# Nanobody substitutions against a Eubacteriales thioesterase domain-containing protein

An isoleucine on a β-strand marks this site, forming a small hydrophobic patch with a nearby valine and alanine amid charged and polar side chains. It belongs to a thioesterase domain-containing protein from Eubacteriales, and the binder was a 113-residue nanobody. All structures and binding outcomes here came from prediction, and none was measured.

Target sequence: MKALYERIRSSFDRQNFLALLGAELESVELGRVVISCRRREDLTQQQGFLHGGVVTSIADVTCGYTALTVIPERQEVLTVEFKINLLRPVTGRKIIAAGSVVKAGSSPVITEAEVTDADSGKPAAKMLATMIPAAKKEEPV

Starting nanobody: QVQLQESGGGLVQPGGSLRLSCAASGTDLSLYPVGWYRQAPGKERELVASIYSATFMHYAESVEGRFTISRDNVKNTLYLQMNSLKPEDTAMYYCRDWKTDSWGQGTQVTVSS

Computed backbone of the complex, before any changes:
Amino acid sequence: MKALYERIRSSFDRQNFLALLGAELESVELGRVVISCRRREDLTQQQGFLHGGVVTSIADVTCGYTALTVIPERQEVLTVEFKINLLRPVTGRKIIAAGSVVKAGSSPVITEAEVTDADSGKPAAKMLATMIPAAKKEEPV
Amino acid sequence: QVQLQESGGGLVQPGGSLRLSCAASGTDLSLYPVGWYRQAPGKERELVASIYSATFMHYAESVEGRFTISRDNVKNTLYLQMNSLKPEDTAMYYCRDWKTDSWGQGTQVTVSS
């Protein structure tokens, strides 16, 4: 638990883009990562809703880190593909993305994330993602 | 099949306490976010509290500090401890499993003198 948290926290903290968004790592468990992001004026689209790109970015990293929790420590994770459905505009003060493992094998790892508007409790987005393990410190073949 | 059954509602005076339970079968409540919602007559269903992980819960502002959501993974049961109840907490309370988008039948909470 502590080692898993530190692995994910260390990676999360090195992502300048997540710092730019003001994303927060709320929890790390085996097969479940929760990330939140506040809606700020500089993250809104022209109608004042949280930009879909922000929602997508938070969902993506949530899926990736969720996959990383079930991948051996010597490996990293690469996104192969994802699909997101943006279901509802975000007008609340915060989104919360919760990641889950759909299929954990040696390769690929399939994860999903549900993004919720924390104020209304209504789904804002659903992502399904395909992740593959990649050697972190091994030479390319 | 997924089945969710709420219980523990009732009539209580303002300031009182109730503990709601939601027993689940056909789904594992520990694997996905789960939550409690409520619906007062003539209003839309609203989120009350959610568990996103073993250590991260979120509460509606109207109930924060008064309600506590928890779950028992052995019994596969979700709980809502409701303290300092107010008349505006009167509603039908539902549990929801987010993975299957399944709802229980609800349990009525009425707060009145």

Numbering is sequential along each chain, with no antibody scheme. At the start, the binder's CDR2 covered target Val34 and Ile96, while its framework reached the target loop from Ala118 to Lys122. Each mutant was made from the current lead, initially this starting design, and compared with it.

## Phe56Tyr

Binder Phe56, in CDR2, packed against target Glu26, Val34 and Ile96. The Phe56Tyr substitution was predicted to be neutral for affinity, so the lead stayed. Tyrosine met the same three residues, suggesting that the ring did the work and the hydroxyl added little.

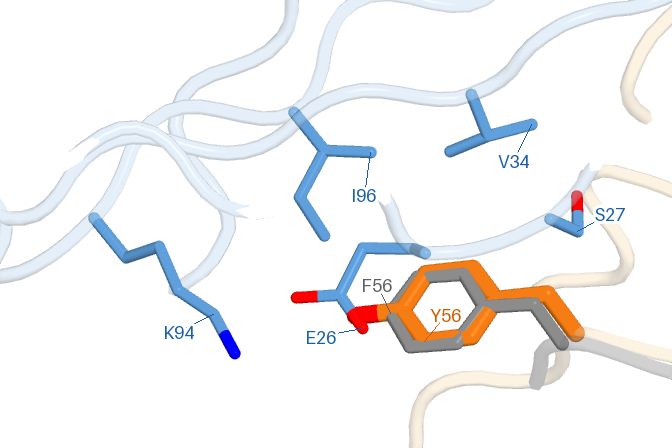
Phe56Tyr beside target Glu26, Val34 and Ile96, with the old side chain gray, the new one orange and target residues blue. In every panel, a dashed line is a polar contact in that particular model; a bond that most other predictions lack is treated as absent in the text.

## Ser53Thr and His58Phe

In CDR2, Ser53 hydrogen-bonded to target Ser27 and Glu29, while His58 lay against Ile96 and Ala118 and bonded to the latter's backbone. With Ser53Thr and His58Phe, the binder was modelled as far looser than the current lead. It could not be placed reliably. Phenylalanine cannot form histidine's hydrogen bond and threonine adds a branch, so either could have been responsible.

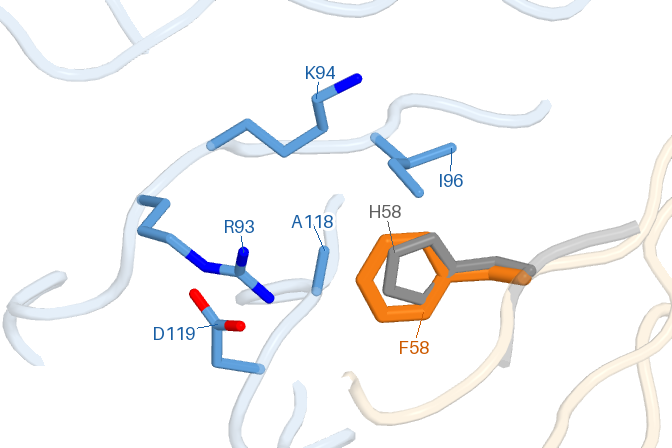
His58Phe near target Lys94, Ile96 and Ala118.

## Ser53Arg

Ser53Arg alone replaced the small CDR2 hydroxyl that engaged target Ser27 and Glu29. When it was applied, predicted binding fell steeply, and no dependable pose emerged. Although Glu29 offered an opposite charge, arginine was probably too long for the space.

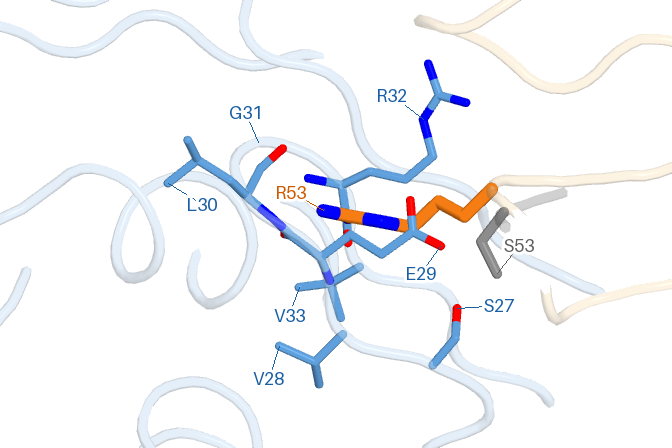
Ser53Arg laid onto the earlier pose, near target Ser27, Glu29 and Arg32.

## Pro33Asn and Trp98Lys

Binder Pro33 in CDR1 rested on target Ala98, and binder Trp98 in CDR3 on target Thr116. The model estimated that Pro33Asn with Trp98Lys diminished binding. The docking became uncertain. Both substitutions made a packing residue more polar, a plausible cost that could not be divided between them.

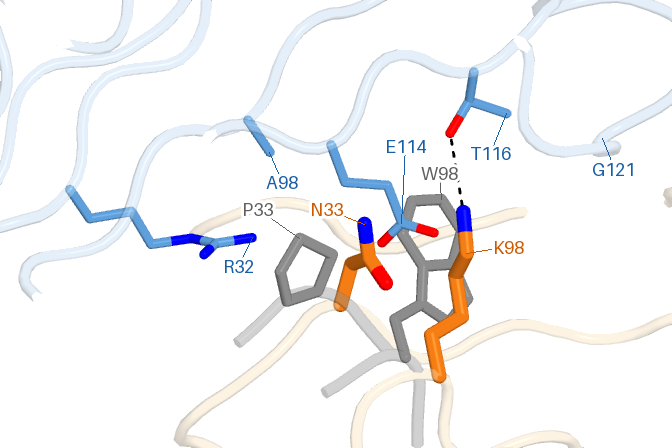
Trp98Lys and Pro33Asn near target Ala98, Glu114 and Thr116.

## Tyr52Phe and Thr55Ala

Within CDR2, Tyr52 covered target Val34 and Ile96, and Thr55 only grazed Ser27 and Glu29. Together, Tyr52Phe and Thr55Ala reduced predicted affinity. The complex had no trustworthy pose. Each substitution removed a hydroxyl, but the pairing concealed which loss mattered, if either.

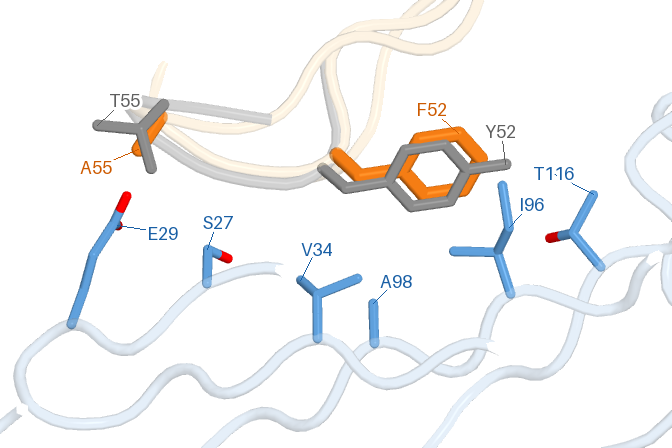
Tyr52Phe and Thr55Ala near target Ser27, Glu29, Val34 and Ile96.

## Phe56Pro and Trp98Ser

Binder Phe56 lay on target Glu26, Val34 and Ile96, and Trp98 on Thr116. Combining Phe56Pro with Trp98Ser gave a much looser predicted binder, whose position was unresolved. Removing two aromatic rings probably stripped away packing surface, and proline may also have distorted CDR2.

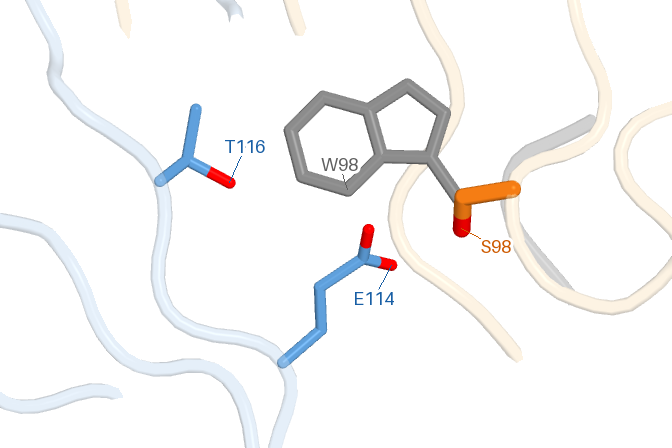
Trp98Ser laid onto the earlier pose, near target Glu114 and Thr116.

## His58Asn

His58 of CDR2 touched target Ile96 and Ala118 and hydrogen-bonded to the Ala118 backbone. With His58Asn, predicted binding went up, and this mutant became the current lead.

Asparagine kept the hydrogen bond and the Ile96 contact but no longer packed against Ala118. Binder Tyr52 gained a hydrogen bond to target Thr116, while binder Glu44 lost its salt bridge to Lys122. The compact amide may have let CDR2 settle more comfortably while preserving its polar anchor.

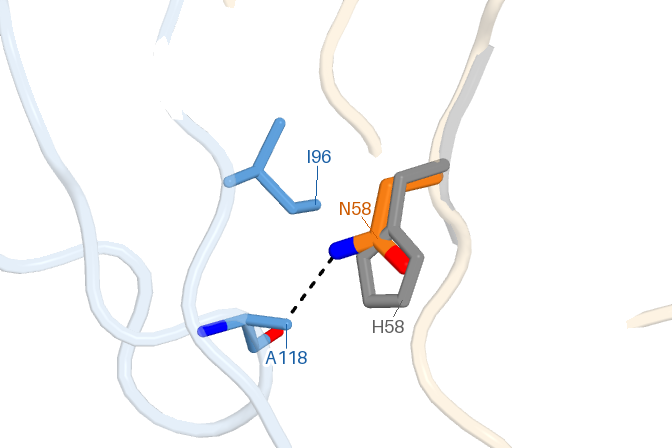
His58Asn beside target Ile96 and Ala118.

## Leu31Thr

Leu31, in CDR1, hydrogen-bonded through its backbone to target Arg32. The model estimated that Leu31Thr left binding about unchanged, and it was not kept. The bond survived, as might be expected of a main-chain contact. Binder Tyr32 traded target Glu112 for hydrogen bonds to Glu114 and Lys126, and Trp98 left Glu114, with no apparent net benefit.

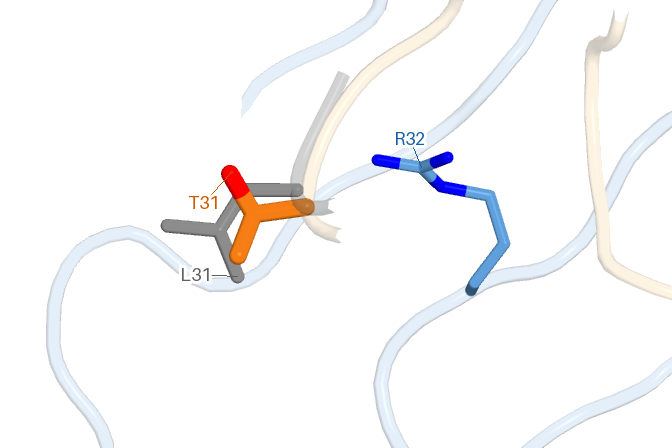
Leu31Thr beside target Arg32.

## Ser53Thr and Phe56Leu

In the current lead, Ser53 bonded to target Ser27, and Phe56 still covered Glu26, Val34 and Ile96. Ser53Thr with Phe56Leu sharply reduced predicted affinity, leaving no reliable pose. Both mutants containing Thr53 had now fared badly, which cast suspicion on its extra methyl, though the loss of the ring at 56 could also explain this result.

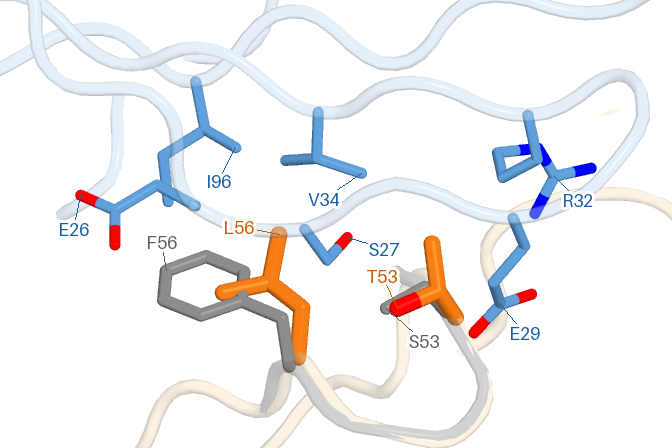
Phe56Leu and Ser53Thr laid onto the earlier pose, near target Glu26, Ser27, Val34 and Ile96.

## Trp98Phe and Lys99Arg

In CDR3, Trp98 packed against target Glu114 and Thr116, while Lys99 had no consistent partner. The binder carrying Trp98Phe and Lys99Arg was predicted to be tighter than the current lead, and replaced it.

Phe98 lay against target Thr116 and Gly121, and Arg99 brushed Glu114. Binder Tyr37 moved its hydrogen bond from the Gly121 backbone to that of Ser120, and Tyr52 gained packing on Thr116. Binder Tyr32 and Pro33 lost their packing on target Glu112 and Ala98. The smaller ring may have allowed a closer seat against the loop, but neither substitution was tested alone.

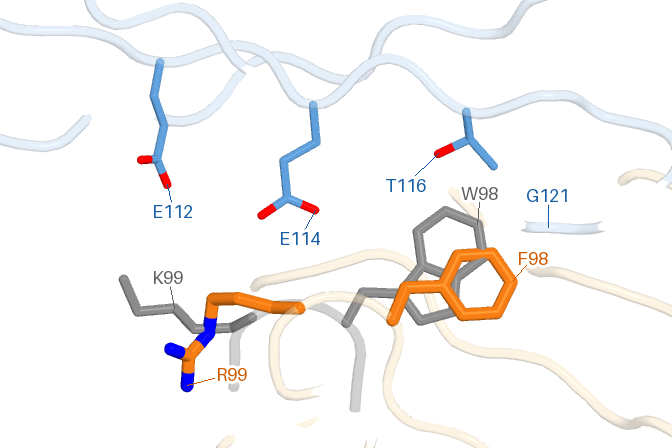
Trp98Phe and Lys99Arg near target Glu114, Thr116 and Gly121.

## Thr55Ile

Thr55 of CDR2 made only glancing contact with target Ser27 and Glu29. With Thr55Ile, predicted binding dropped a long way, even though isoleucine packed against Ser27. A hydrophobic group may be ill suited to this polar edge, or the threonine hydroxyl may have helped shape the CDR2 turn.

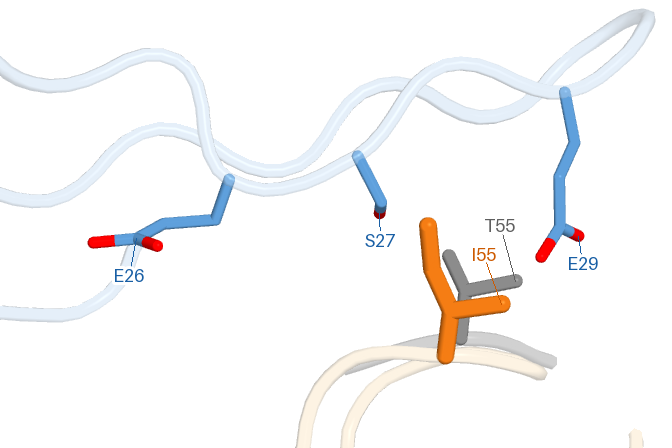
Thr55Ile near target Glu26, Ser27 and Glu29.

## Tyr52Trp

Tyr52 of CDR2 packed on target Val34, Ile96 and Thr116, with its backbone bonded to Arg32. The model estimated that Tyr52Trp boosted binding, making it the current lead.

Tryptophan retained all of these partners except Val34. Binder Asn58 gained a hydrogen bond to target Lys94, and Leu47 reached Asp119, while Leu31 let go of Arg32 and Phe98 of Thr116. The broader indole probably covered the strand surface more fully.

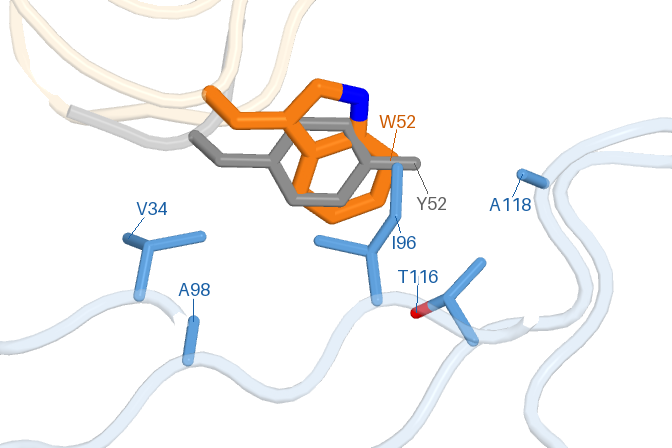
Tyr52Trp near target Val34, Ile96, Ala98 and Thr116.

## Ser53Glu

Binder Ser53 still hydrogen-bonded to target Ser27. The Ser53Glu substitution greatly reduced predicted affinity, and the binder could not be positioned with confidence. Repulsion from target Glu29 was possible, but since arginine had also done badly, excess size was the simpler inference.

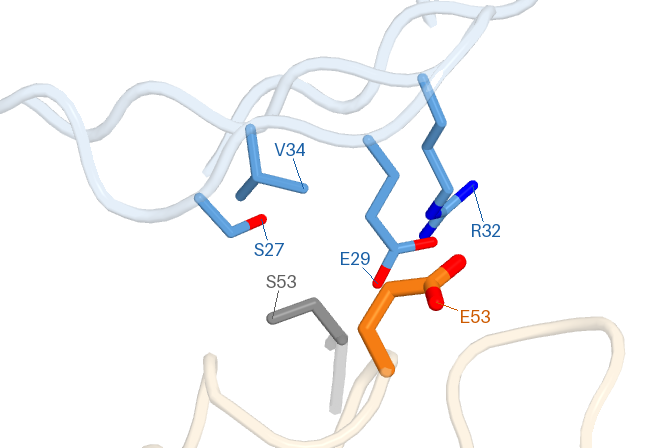
Ser53Glu laid onto the earlier pose, near target Ser27, Glu29 and Arg32.

## Trp52Phe and Tyr59Phe

In CDR2, Trp52 packed on target Ile96 and Thr116, and the backbones of Trp52 and Tyr59 bonded to Arg32 and Arg93, respectively. Trp52Phe with Tyr59Phe produced a binder modelled as far looser than the current lead.

Phe52 kept its predecessor's contacts and added Val34, but Phe59 had no lasting partner. Binder Asn58 lost target Lys94, Tyr37 and Leu47 slid back to Gly121, and Leu31 regained Arg32. The smaller ring may have undone the seating that came with tryptophan, although the effect of Tyr59Phe was not separated.

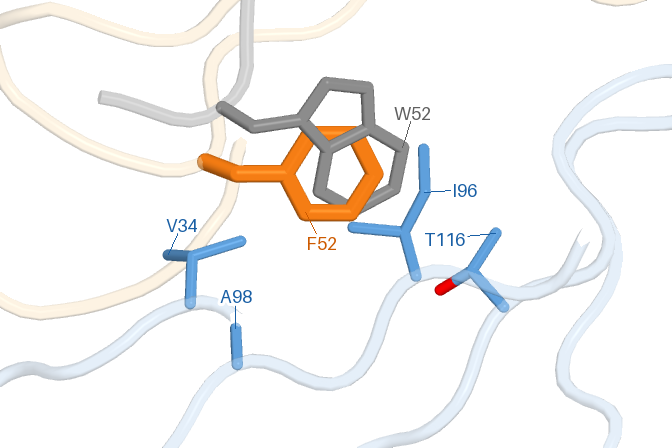
Trp52Phe near target Val34, Ile96, Ala98 and Thr116.

## Tyr32Ser

By this point, binder Tyr32 in CDR1 had no stable contact with the target. With Tyr32Ser, predicted binding went down. Serine found no partner either, and binder Leu47 lost its packing on target Asp119. The local contacts did not explain the decline, though a more flexible CDR1 might.

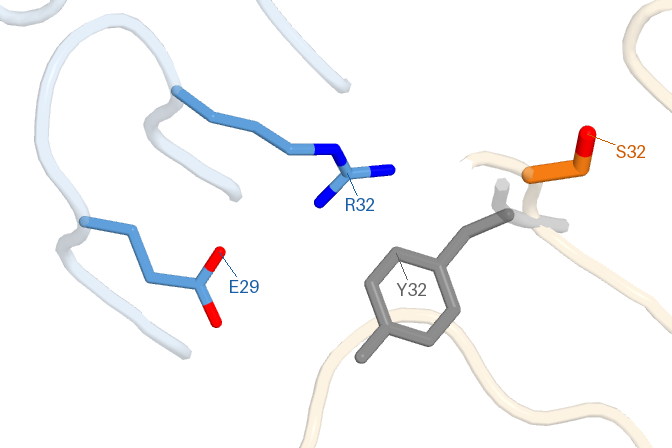
Tyr32Ser near target Glu29 and Arg32.

## Trp52Tyr and Thr55Pro

Binder Trp52 rested on target Ile96 and Thr116, while Thr55 skimmed Glu26 and Ser27. The model estimated that Trp52Tyr with Thr55Pro severely diminished binding, and it gave no convincing pose. The first substitution reversed an earlier gain, and proline may have compounded that by straining the CDR2 turn.

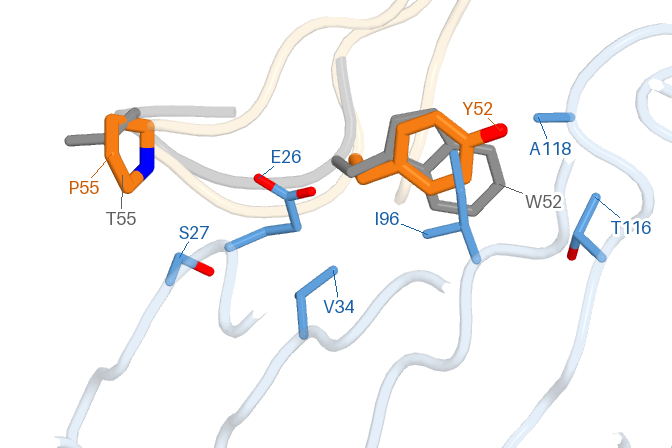
Trp52Tyr and Thr55Pro laid onto the earlier pose, near target Glu26, Ser27, Ile96 and Thr116.

## Thr55Ala

Thr55Ala alone trimmed the CDR2 residue that lightly touched target Glu26 and Ser27. The substitution caused a large loss of predicted affinity.

Alanine made no regular contact. Binder Tyr37 lost its bond to target Ser120, and Leu47 shifted from Asp119 and Ser120 to Gly121. Because smaller and larger replacements had both done poorly, threonine's hydroxyl probably mattered, perhaps by supporting the loop's shape.

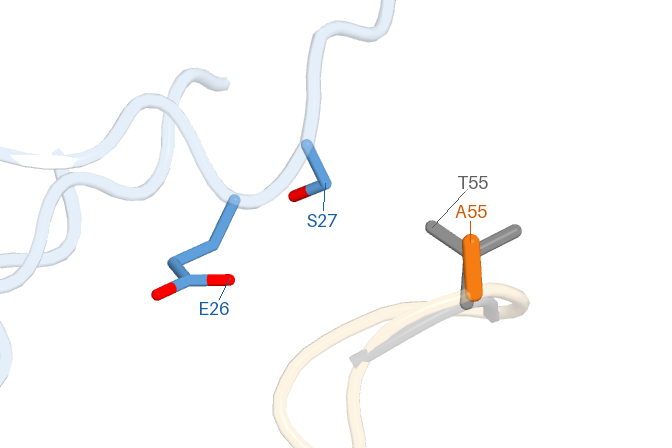
Thr55Ala near target Glu26 and Ser27.

## Tyr32Pro and Phe98Met

Binder Tyr32 in CDR1 lacked a steady partner, and Phe98 in CDR3 lay on target Gly121. With Tyr32Pro and Phe98Met, the binder was predicted to be tighter than the current lead, and both were kept.

Pro32 packed against target Arg32, while Met98 only grazed Thr116. Binder Tyr37 left Ser120 to pack on Gly121 and bond to its backbone. Leu47 exchanged packing on Asp119 and Ser120 for a main-chain hydrogen bond with Asp119. Proline may have stiffened CDR1, and methionine may have made room for Tyr37, but their contributions were not isolated.

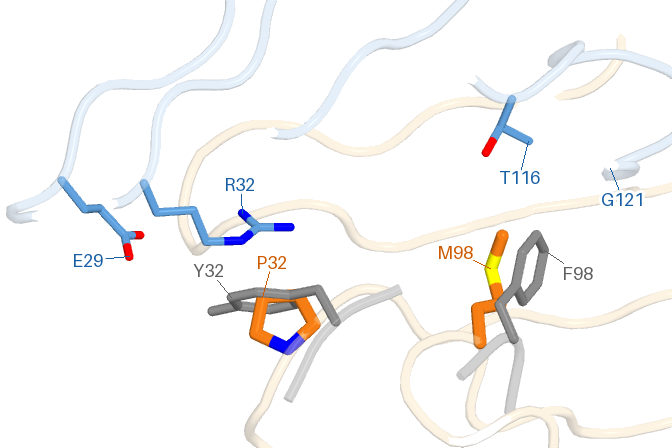
Tyr32Pro and Phe98Met near target Arg32, Thr116 and Gly121.

## The resulting design

That mutant was the best overall, with a confidently modelled interface and far better predicted binding than the start. It carried Tyr32Pro, Tyr52Trp, His58Asn, Trp98Met and Lys99Arg.

Final nanobody: QVQLQESGGGLVQPGGSLRLSCAASGTDLSLPPVGWYRQAPGKERELVASIWSATFMNYAESVEGRFTISRDNVKNTLYLQMNSLKPEDTAMYYCRDMRTDSWGQGTQVTVSS

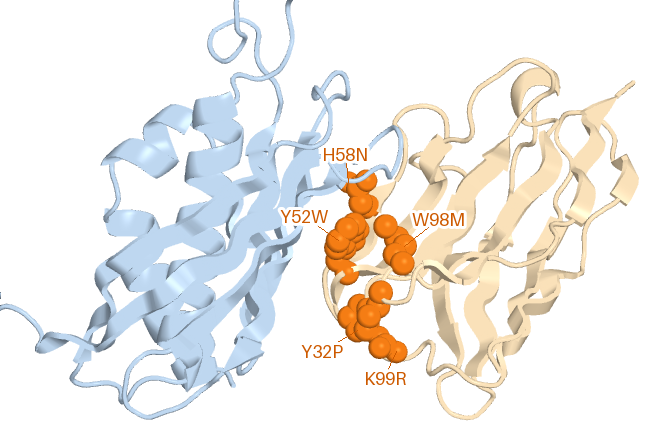
The final complex, with the target pale blue, the binder pale orange and the side chains that differ from the start as orange spheres.

## What this target wants

The predictions favored a CDR2 that covered the hydrophobic patch with aromatic rings: tryptophan at binder position 52 over target Ile96, Ala98 and Thr116, and phenylalanine or tyrosine at 56 over Glu26, Val34 and Ile96. Around these they favored small polar residues, with Ser53 bonding to target Ser27, Asn58 to Lys94, and Thr55 retained despite its slight contact.

The framework held the other side in the final model. Binder Tyr37, Leu47 and Arg96 engaged the target loop from Ala118 to Gly121, largely through its backbone, while Glu44 and Glu61 formed salt bridges with target Lys122 and Arg93. These binder positions were never varied. Pro32, Arg99 and a nonpolar residue smaller than tryptophan at 98 were favored only in paired substitutions.

The predictions argued most clearly against long charged side chains at 53, against isoleucine or alanine at 55, and against serine at 32. On weaker evidence from double mutants, they also discouraged threonine at 53, phenylalanine at 52 or 58, proline at 55, loss of the aromatic ring at 56, and polar residues at 98.